Designing a minibinder against a BclA C-terminal domain

The surface this binder covered was mostly beta sheet, with a patch of leucines and valine, a stretch of small and polar residues, and an exposed arginine. It belonged to the target, a BclA C-terminal domain-containing protein from Anaerotruncus.

Target sequence: MGAMGPTGPRGETGPAGLAAASFYTAGRQVLQPNSVLPLAQASPCNAGGFLLEDGWVTVPAGGLYLISHRVVLAPGFSGVFVLRSEKGADTAGHASFGRAADGEAAPCAGTGIARLAAGDRLCLFRAAQGDLTPVETLDAVDRMAAVSIQLTLVRLADE

Starting minibinder, 67 residues: MSEGENAFYFDFSIPIEKEEEGLKEAERLIEELRPIFAERGYELRVRRYKLAGFVVIEVEIVPKKSS

Computed backbone of the complex, before any changes:
Amino acid sequence: MGAMGPTGPRGETGPAGLAAASFYTAGRQVLQPNSVLPLAQASPCNAGGFLLEDGWVTVPAGGLYLISHRVVLAPGFSGVFVLRSEKGADTAGHASFGRAADGEAAPCAGTGIARLAAGDRLCLFRAAQGDLTPVETLDAVDRMAAVSIQLTLVRLADE
Amino acid sequence: MSEGENAFYFDFSIPIEKEEEGLKEAERLIEELRPIFAERGYELRVRRYKLAGFVVIEVEIVPKKSS
Repeated sequence: MGAMGPTGPRGETGPAGLAAASFYTAGRQVLQPNSVLPLAQASPCNAGGFLLEDGWVTVPAGGLYLISHRVVLAPGFSGVFVLRSEKGADTAGHASFGRAADGEAAPCAGTGIARLAAGDRLCLFRAAQGDLTPVETLDAVDRMAAVSIQLTLVRLADE
Repeated sequence: MSEGENAFYFDFSIPIEKEEEGLKEAERLIEELRPIFAERGYELRVRRYKLAGFVVIEVEIVPKKSS
């Protein structure tokens, strides 16, 4: 029986021809200190076998990945967000800090490249240390729920 | 352009007090990625603006017209 993992990933690119996925949640979220951020929905453009479970994204194949996250903070909130890898991939460059002024929401985004092993799981995490204050994300734009938390992965190269 | 459903994005938020260094780092990454995406039939469309004490860079991964 041959290995299953290496033979599948390239054949599962989406409509855009990329092995890529975006997972997100919409509307106001209350983010507790030192917690995994919610990701509830998958983009219809996703391809390549990425899976989502309880805020964790499973990576289907080993390789070099572009990884980007965005958290849209409600007015008056600030936060620090980091990318965590279950298998310990080096994601230190994916941290972000955001601060929304009173009266104006603001995006908070981080982007970087990381090598991931097949089957690794990633999540967005609010790193609050001793800050016990919850952080709120933006609820809506123009009467539609805002995409307030998003994590995107694009495979740049195979193992 | 249609957002979220039919495209992928990657973004940067750079504190104003670190604008020069942050822009240099973001631009370096964008230019490194541009040929990689071009080989796959994509171009990178960059928008930059300031909001709430940050420089925001949004990069859309856009299919070329006939790839």

The binder laid its first strand across that sheet, while its first helix covered target L18, L66, V154 and L156. Each variant was made from the best design so far, which I'll call the parent sequence. All structures and binding outcomes here were computed, with no measurements behind them.

1. With F10L, D11N and R40V in place, predicted binding fell. Binder residue 10 left target L66 and T111 for S68 and T152, while N11 kept its backbone hydrogen bonds and added a bond to target Q150. Residue 40 traded its bond to the target L156 backbone for contact with L18. The whole binder also shifted, and no single mutation could be blamed.

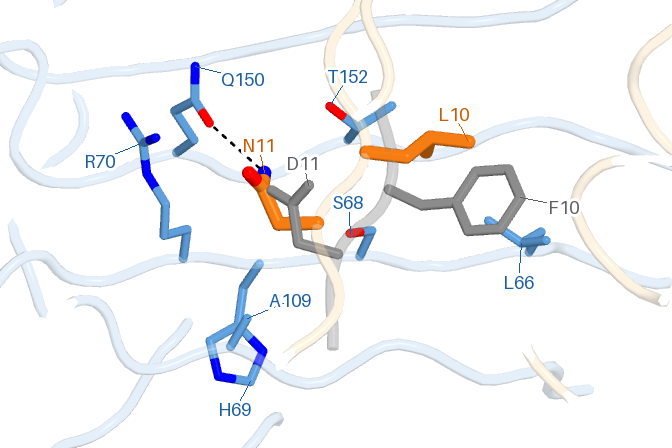
D11N and F10L near target L66, S68, Q150 and T152, with old side chains gray, new ones orange and target residues blue. In every panel, a dashed line is a polar contact in that particular model; the discussion ignores those that don't recur across predictions.

2. Carrying F10N, S13M and L33V, the design was predicted to bind far more weakly than the parent sequence. It had no reliable placement on the target. Binder F10 and L33 had both covered target L66, so a polar asparagine and a shorter valine may have uncovered it, while methionine may have crowded target C108 and A109.

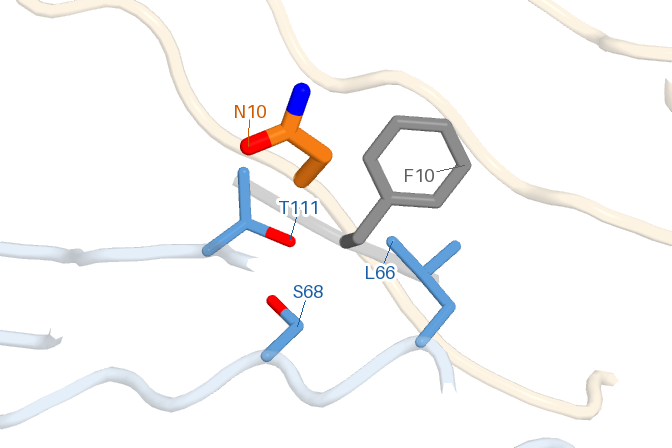
F10N beside target L66, S68 and T111.

3. Modelled binding with F8H improved, and this became the parent sequence. Like phenylalanine, the histidine in the first strand lay against target A20, A21, S22 and C45. It exchanged target T152 for N46 and added hydrogen bonds to S22 and the C45 backbone. This partly polar site apparently suited a ring that could also form hydrogen bonds.

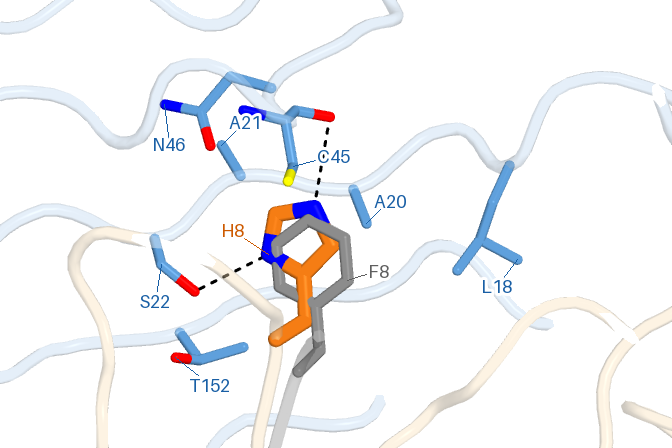
F8H among target A20, A21, S22, C45 and N46.

4. F10P seemed to hurt predicted binding badly. No convincing complex emerged. Proline removed the ring that had rested on target L66 and T111, and its constrained backbone, lacking an amide hydrogen, probably distorted the binder's first strand.

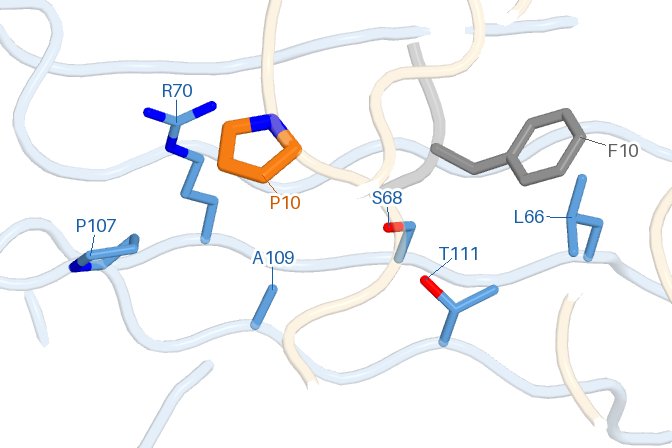
F10P overlaid on the parent's pose, near target L66, S68 and T111.

5. With F10P, D11F and A52G in place, computed binding fell steeply. The binding mode was unresolved. In the parent sequence, D11 had formed a salt bridge with target R70, and A52 had touched target E104 and A106 from a loop. Those losses may have mattered, but proline alone had already caused a large drop.

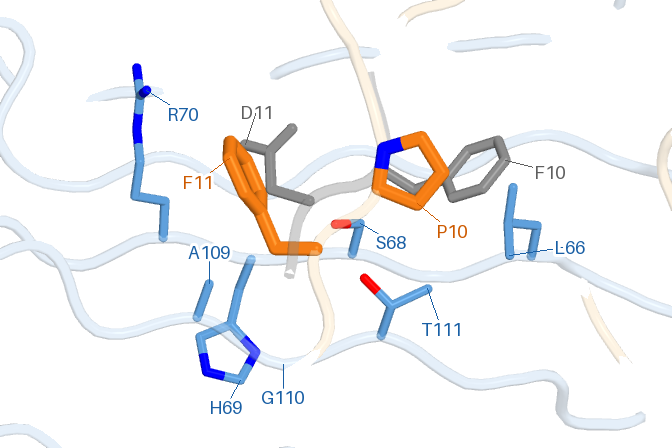
D11F and F10P near target L66, S68, R70 and T111.

6. Carrying R40K, the binder was expected to be no different from the parent sequence, which stayed. From the helix, arginine had hydrogen-bonded to the backbone of target R155 and L156. Lysine, also long and positive, kept the bond and packing at L156, suggesting that the R155 bond was dispensable.

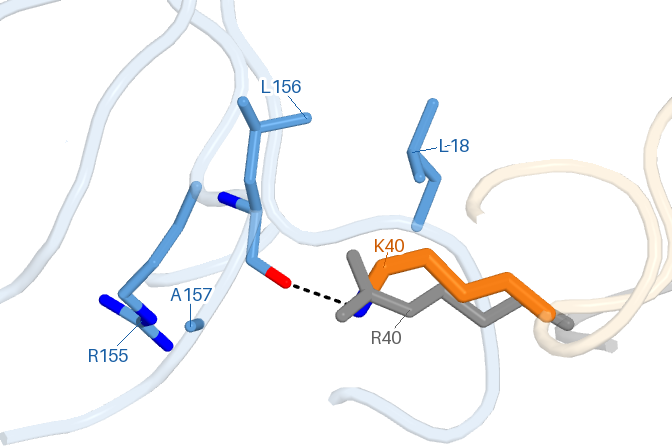
R40K beside target R155 and L156.

7. Predicted binding with S2D, F37W and Y42R worsened sharply. There was no trustworthy pose to inspect. Binder F37 had nestled among target L18, L66, V154 and L156, and Y42 had leaned on L18, whereas S2 had no regular partner. Tryptophan's bulk or arginine's charge may have been a poor match for that greasy patch.

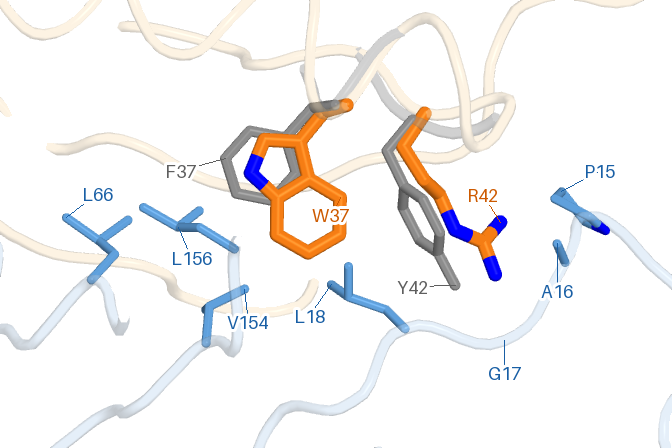
F37W and Y42R overlaid on the parent's pose, near target L18, L66, V154 and L156.

8. S13A seemed neutral for modelled binding and was not kept. Serine, on the first strand, had lain against target C108 and A109, and alanine met P107 and C108 instead. The hydroxyl apparently contributed little.

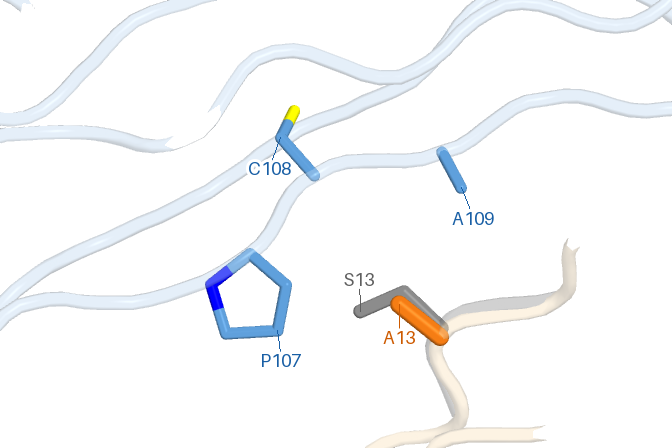
S13A beside target P107, C108 and A109.

9. With E58D in place, predicted binding stayed level, and the parent sequence stood. The shorter acid on the third strand only grazed target R70, and the salt bridges to that arginine from binder positions 58 and 11 both disappeared. They may have been worth little, as is common when water competes for charged groups.

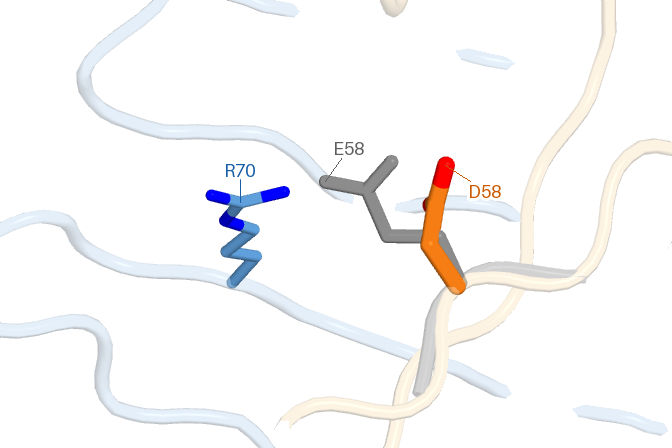
E58D beside target R70.

10. Carrying Y42F, the design was predicted to bind much like the parent sequence, so tyrosine remained. Either ring reached from the second strand to target L18, a nonpolar contact with no evident need for a hydroxyl.

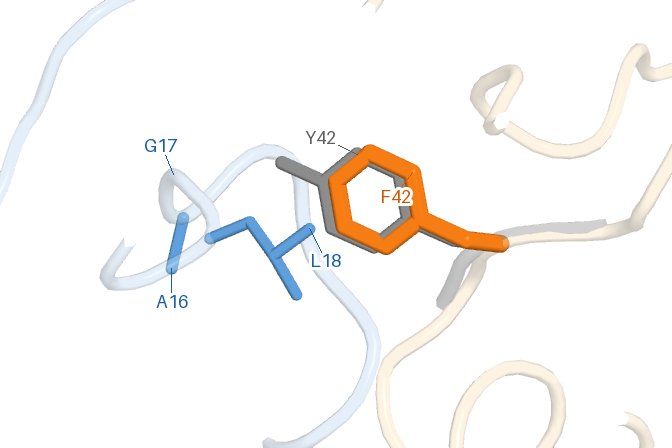
Y42F near target A16, G17 and L18.

11. Computed binding with A7E, F12T and F54Y worsened greatly. The binder could not be placed with confidence. Its F12 had pressed on target T111, while its A7 and F54 had only brushed the surface. Losing a large ring from the first strand was a plausible cause, though the new charge at position 7 could also have contributed.

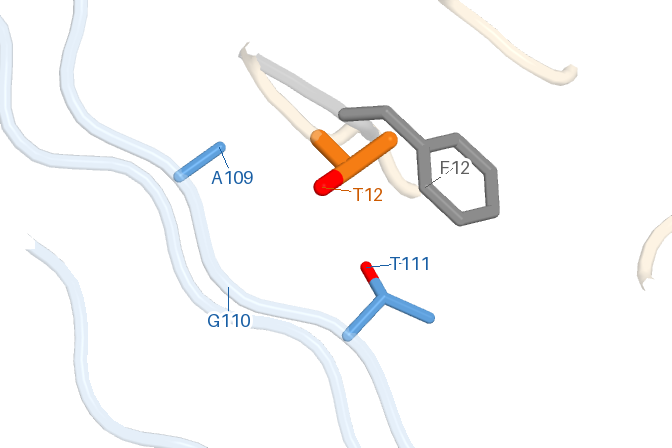
F12T overlaid on the parent's pose, near target A109, G110 and T111.

12. E5R, R40L and Y42H together seemed to leave predicted binding unchanged, and none was retained. Binder R5 found no stable partner. L40 gave up arginine's hydrogen bonds and joined H42 against target L18, while binder I36 picked up target L156. New nonpolar contact may have offset the lost bonds.

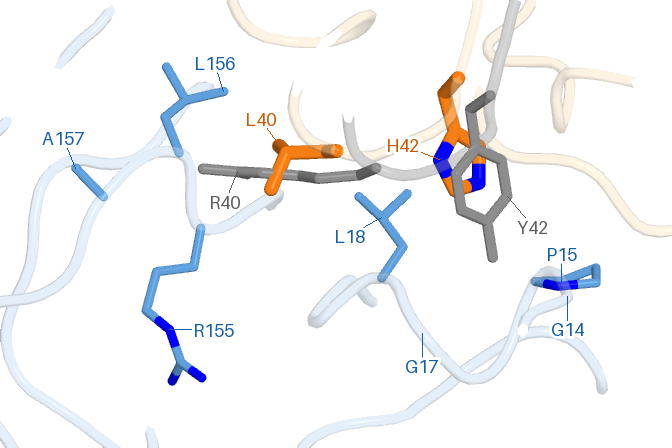
R40L and Y42H near target L18, R155 and L156.

13. With F10L in place, modelled binding stayed level, and phenylalanine was kept. Leucine still covered target L66 and touched S68 instead of T111, so an aromatic ring appeared unnecessary. The decline in the first variant therefore probably involved D11N, R40V or the combination of mutations.

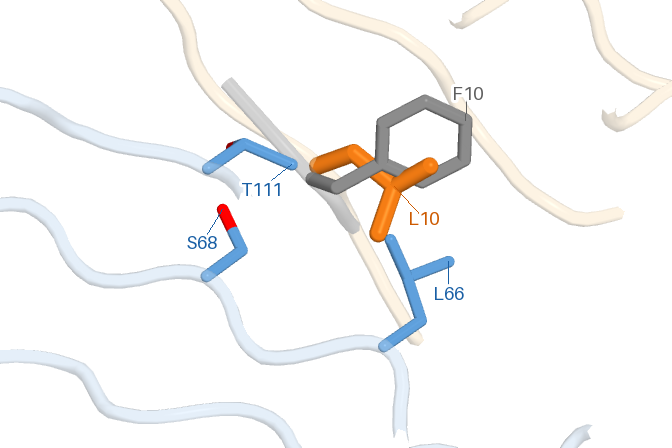
F10L beside target L66, S68 and T111.

14. Carrying S2W, G4Y and N6W, the binder was expected to do no better or worse than the parent sequence, which stayed. Its N-terminal loop had scarcely engaged the target. Now W2 lay among target R70, V72, P107 and L138 and formed a backbone hydrogen bond with V147, while Y4 met target Y24 and W6 met target P44. The contacts did not explain why so much added packing brought no gain.

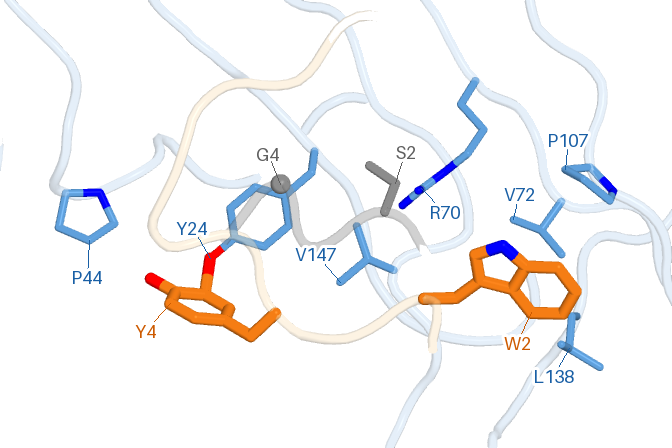
S2W and G4Y near target Y24, R70, V72 and V147, with the old binder overlaid on the new pose.

15. Predicted binding with L33Q, F37Q and K64R worsened severely. No dependable pose remained. Binder L33 and F37 had shared target L66 and L156, whereas K64 sat in a loop without lasting target contact. Polar glutamines probably spoiled the helix's hydrophobic face, and perhaps the fold too.

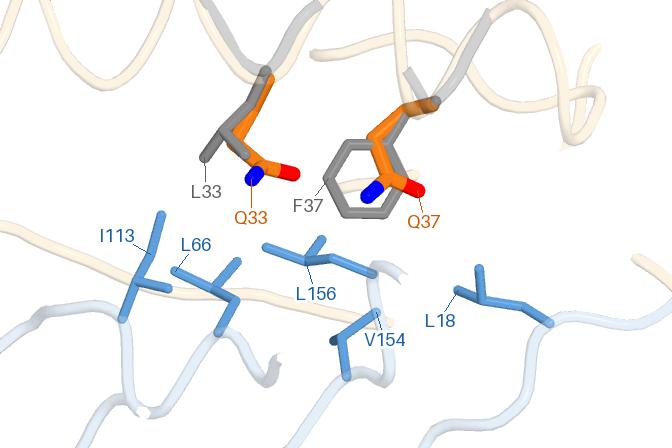
F37Q and L33Q overlaid on the parent's pose, near target L18, L66, V154 and L156.

16. E5V, L51M and F54Y seemed to help predicted binding, and all joined F8H in the parent sequence. Where glutamate had skimmed a target loop, V5 settled against target Y24, S43, V147 and Q150, with a backbone hydrogen bond to S43. Binder M51 made firmer contact with target A105 and P107, and Y54 hydrogen-bonded to the target R99 backbone. Elsewhere, binder E3 reached target M144, and S13 lost its packing on target C108 and A109. Closer nonpolar fit and the new bonds plausibly helped, but the credit could not be divided.

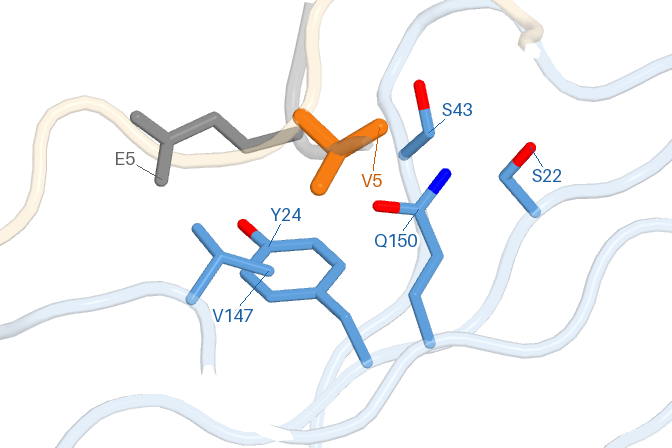
E5V among target Y24, S43, V147 and Q150.

17. With V5I in place, computed binding held steady, so valine stayed. Isoleucine preserved the packing on target Y24, V147 and Q150 and the backbone bond to S43, though it no longer packed against that serine. The site seemed to accept the extra carbon without rewarding it.

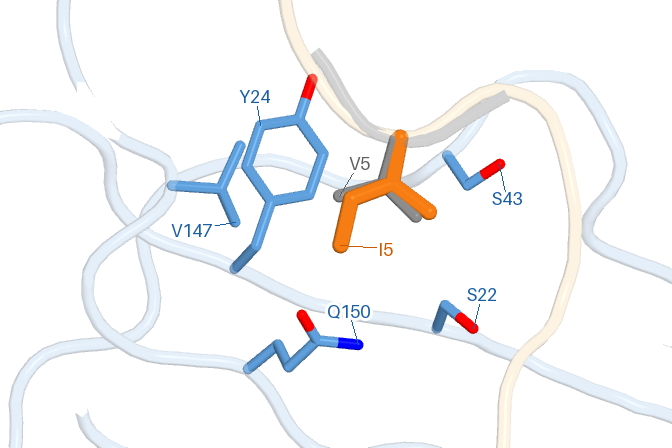
V5I among target Y24, S43, V147 and Q150.

The best design was variant 16, carrying E5V, F8H, L51M and F54Y. It was predicted to bind far better than the starting design, with a confidently modelled interface.

Final sequence: MSEGVNAHYFDFSIPIEKEEEGLKEAERLIEELRPIFAERGYELRVRRYKMAGYVVIEVEIVPKKSS

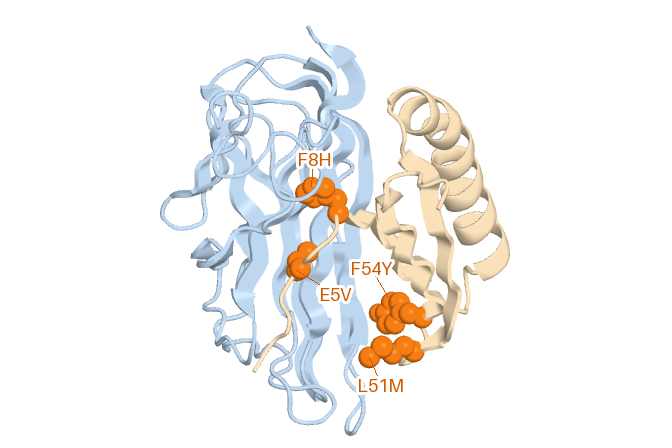
The final complex, with the target pale blue, the binder pale orange, and the E5V, F8H, L51M and F54Y side chains as orange spheres.

So what did this target want from a binder? The predictions favored hydrophobic side chains at binder positions 10, 33 and 37, covering target L66 and the patch around it, and probably F12 against target T111. Phenylalanine or leucine served at 10, while the evidence for the others came only from combined mutations. At binder position 8 they favored histidine, which both packed and hydrogen-bonded and gave the only gain traced to one mutation. As a group, they also favored a branched nonpolar residue at 5, methionine at 51 and tyrosine at 54.

Binder positions 13, 40, 42 and 58 tolerated conservative changes, and loading the N-terminal loop with aromatics brought no predicted benefit. The predictions argued against proline at position 10 and, less directly, against polar residues on the hydrophobic face or extra bulk at 37.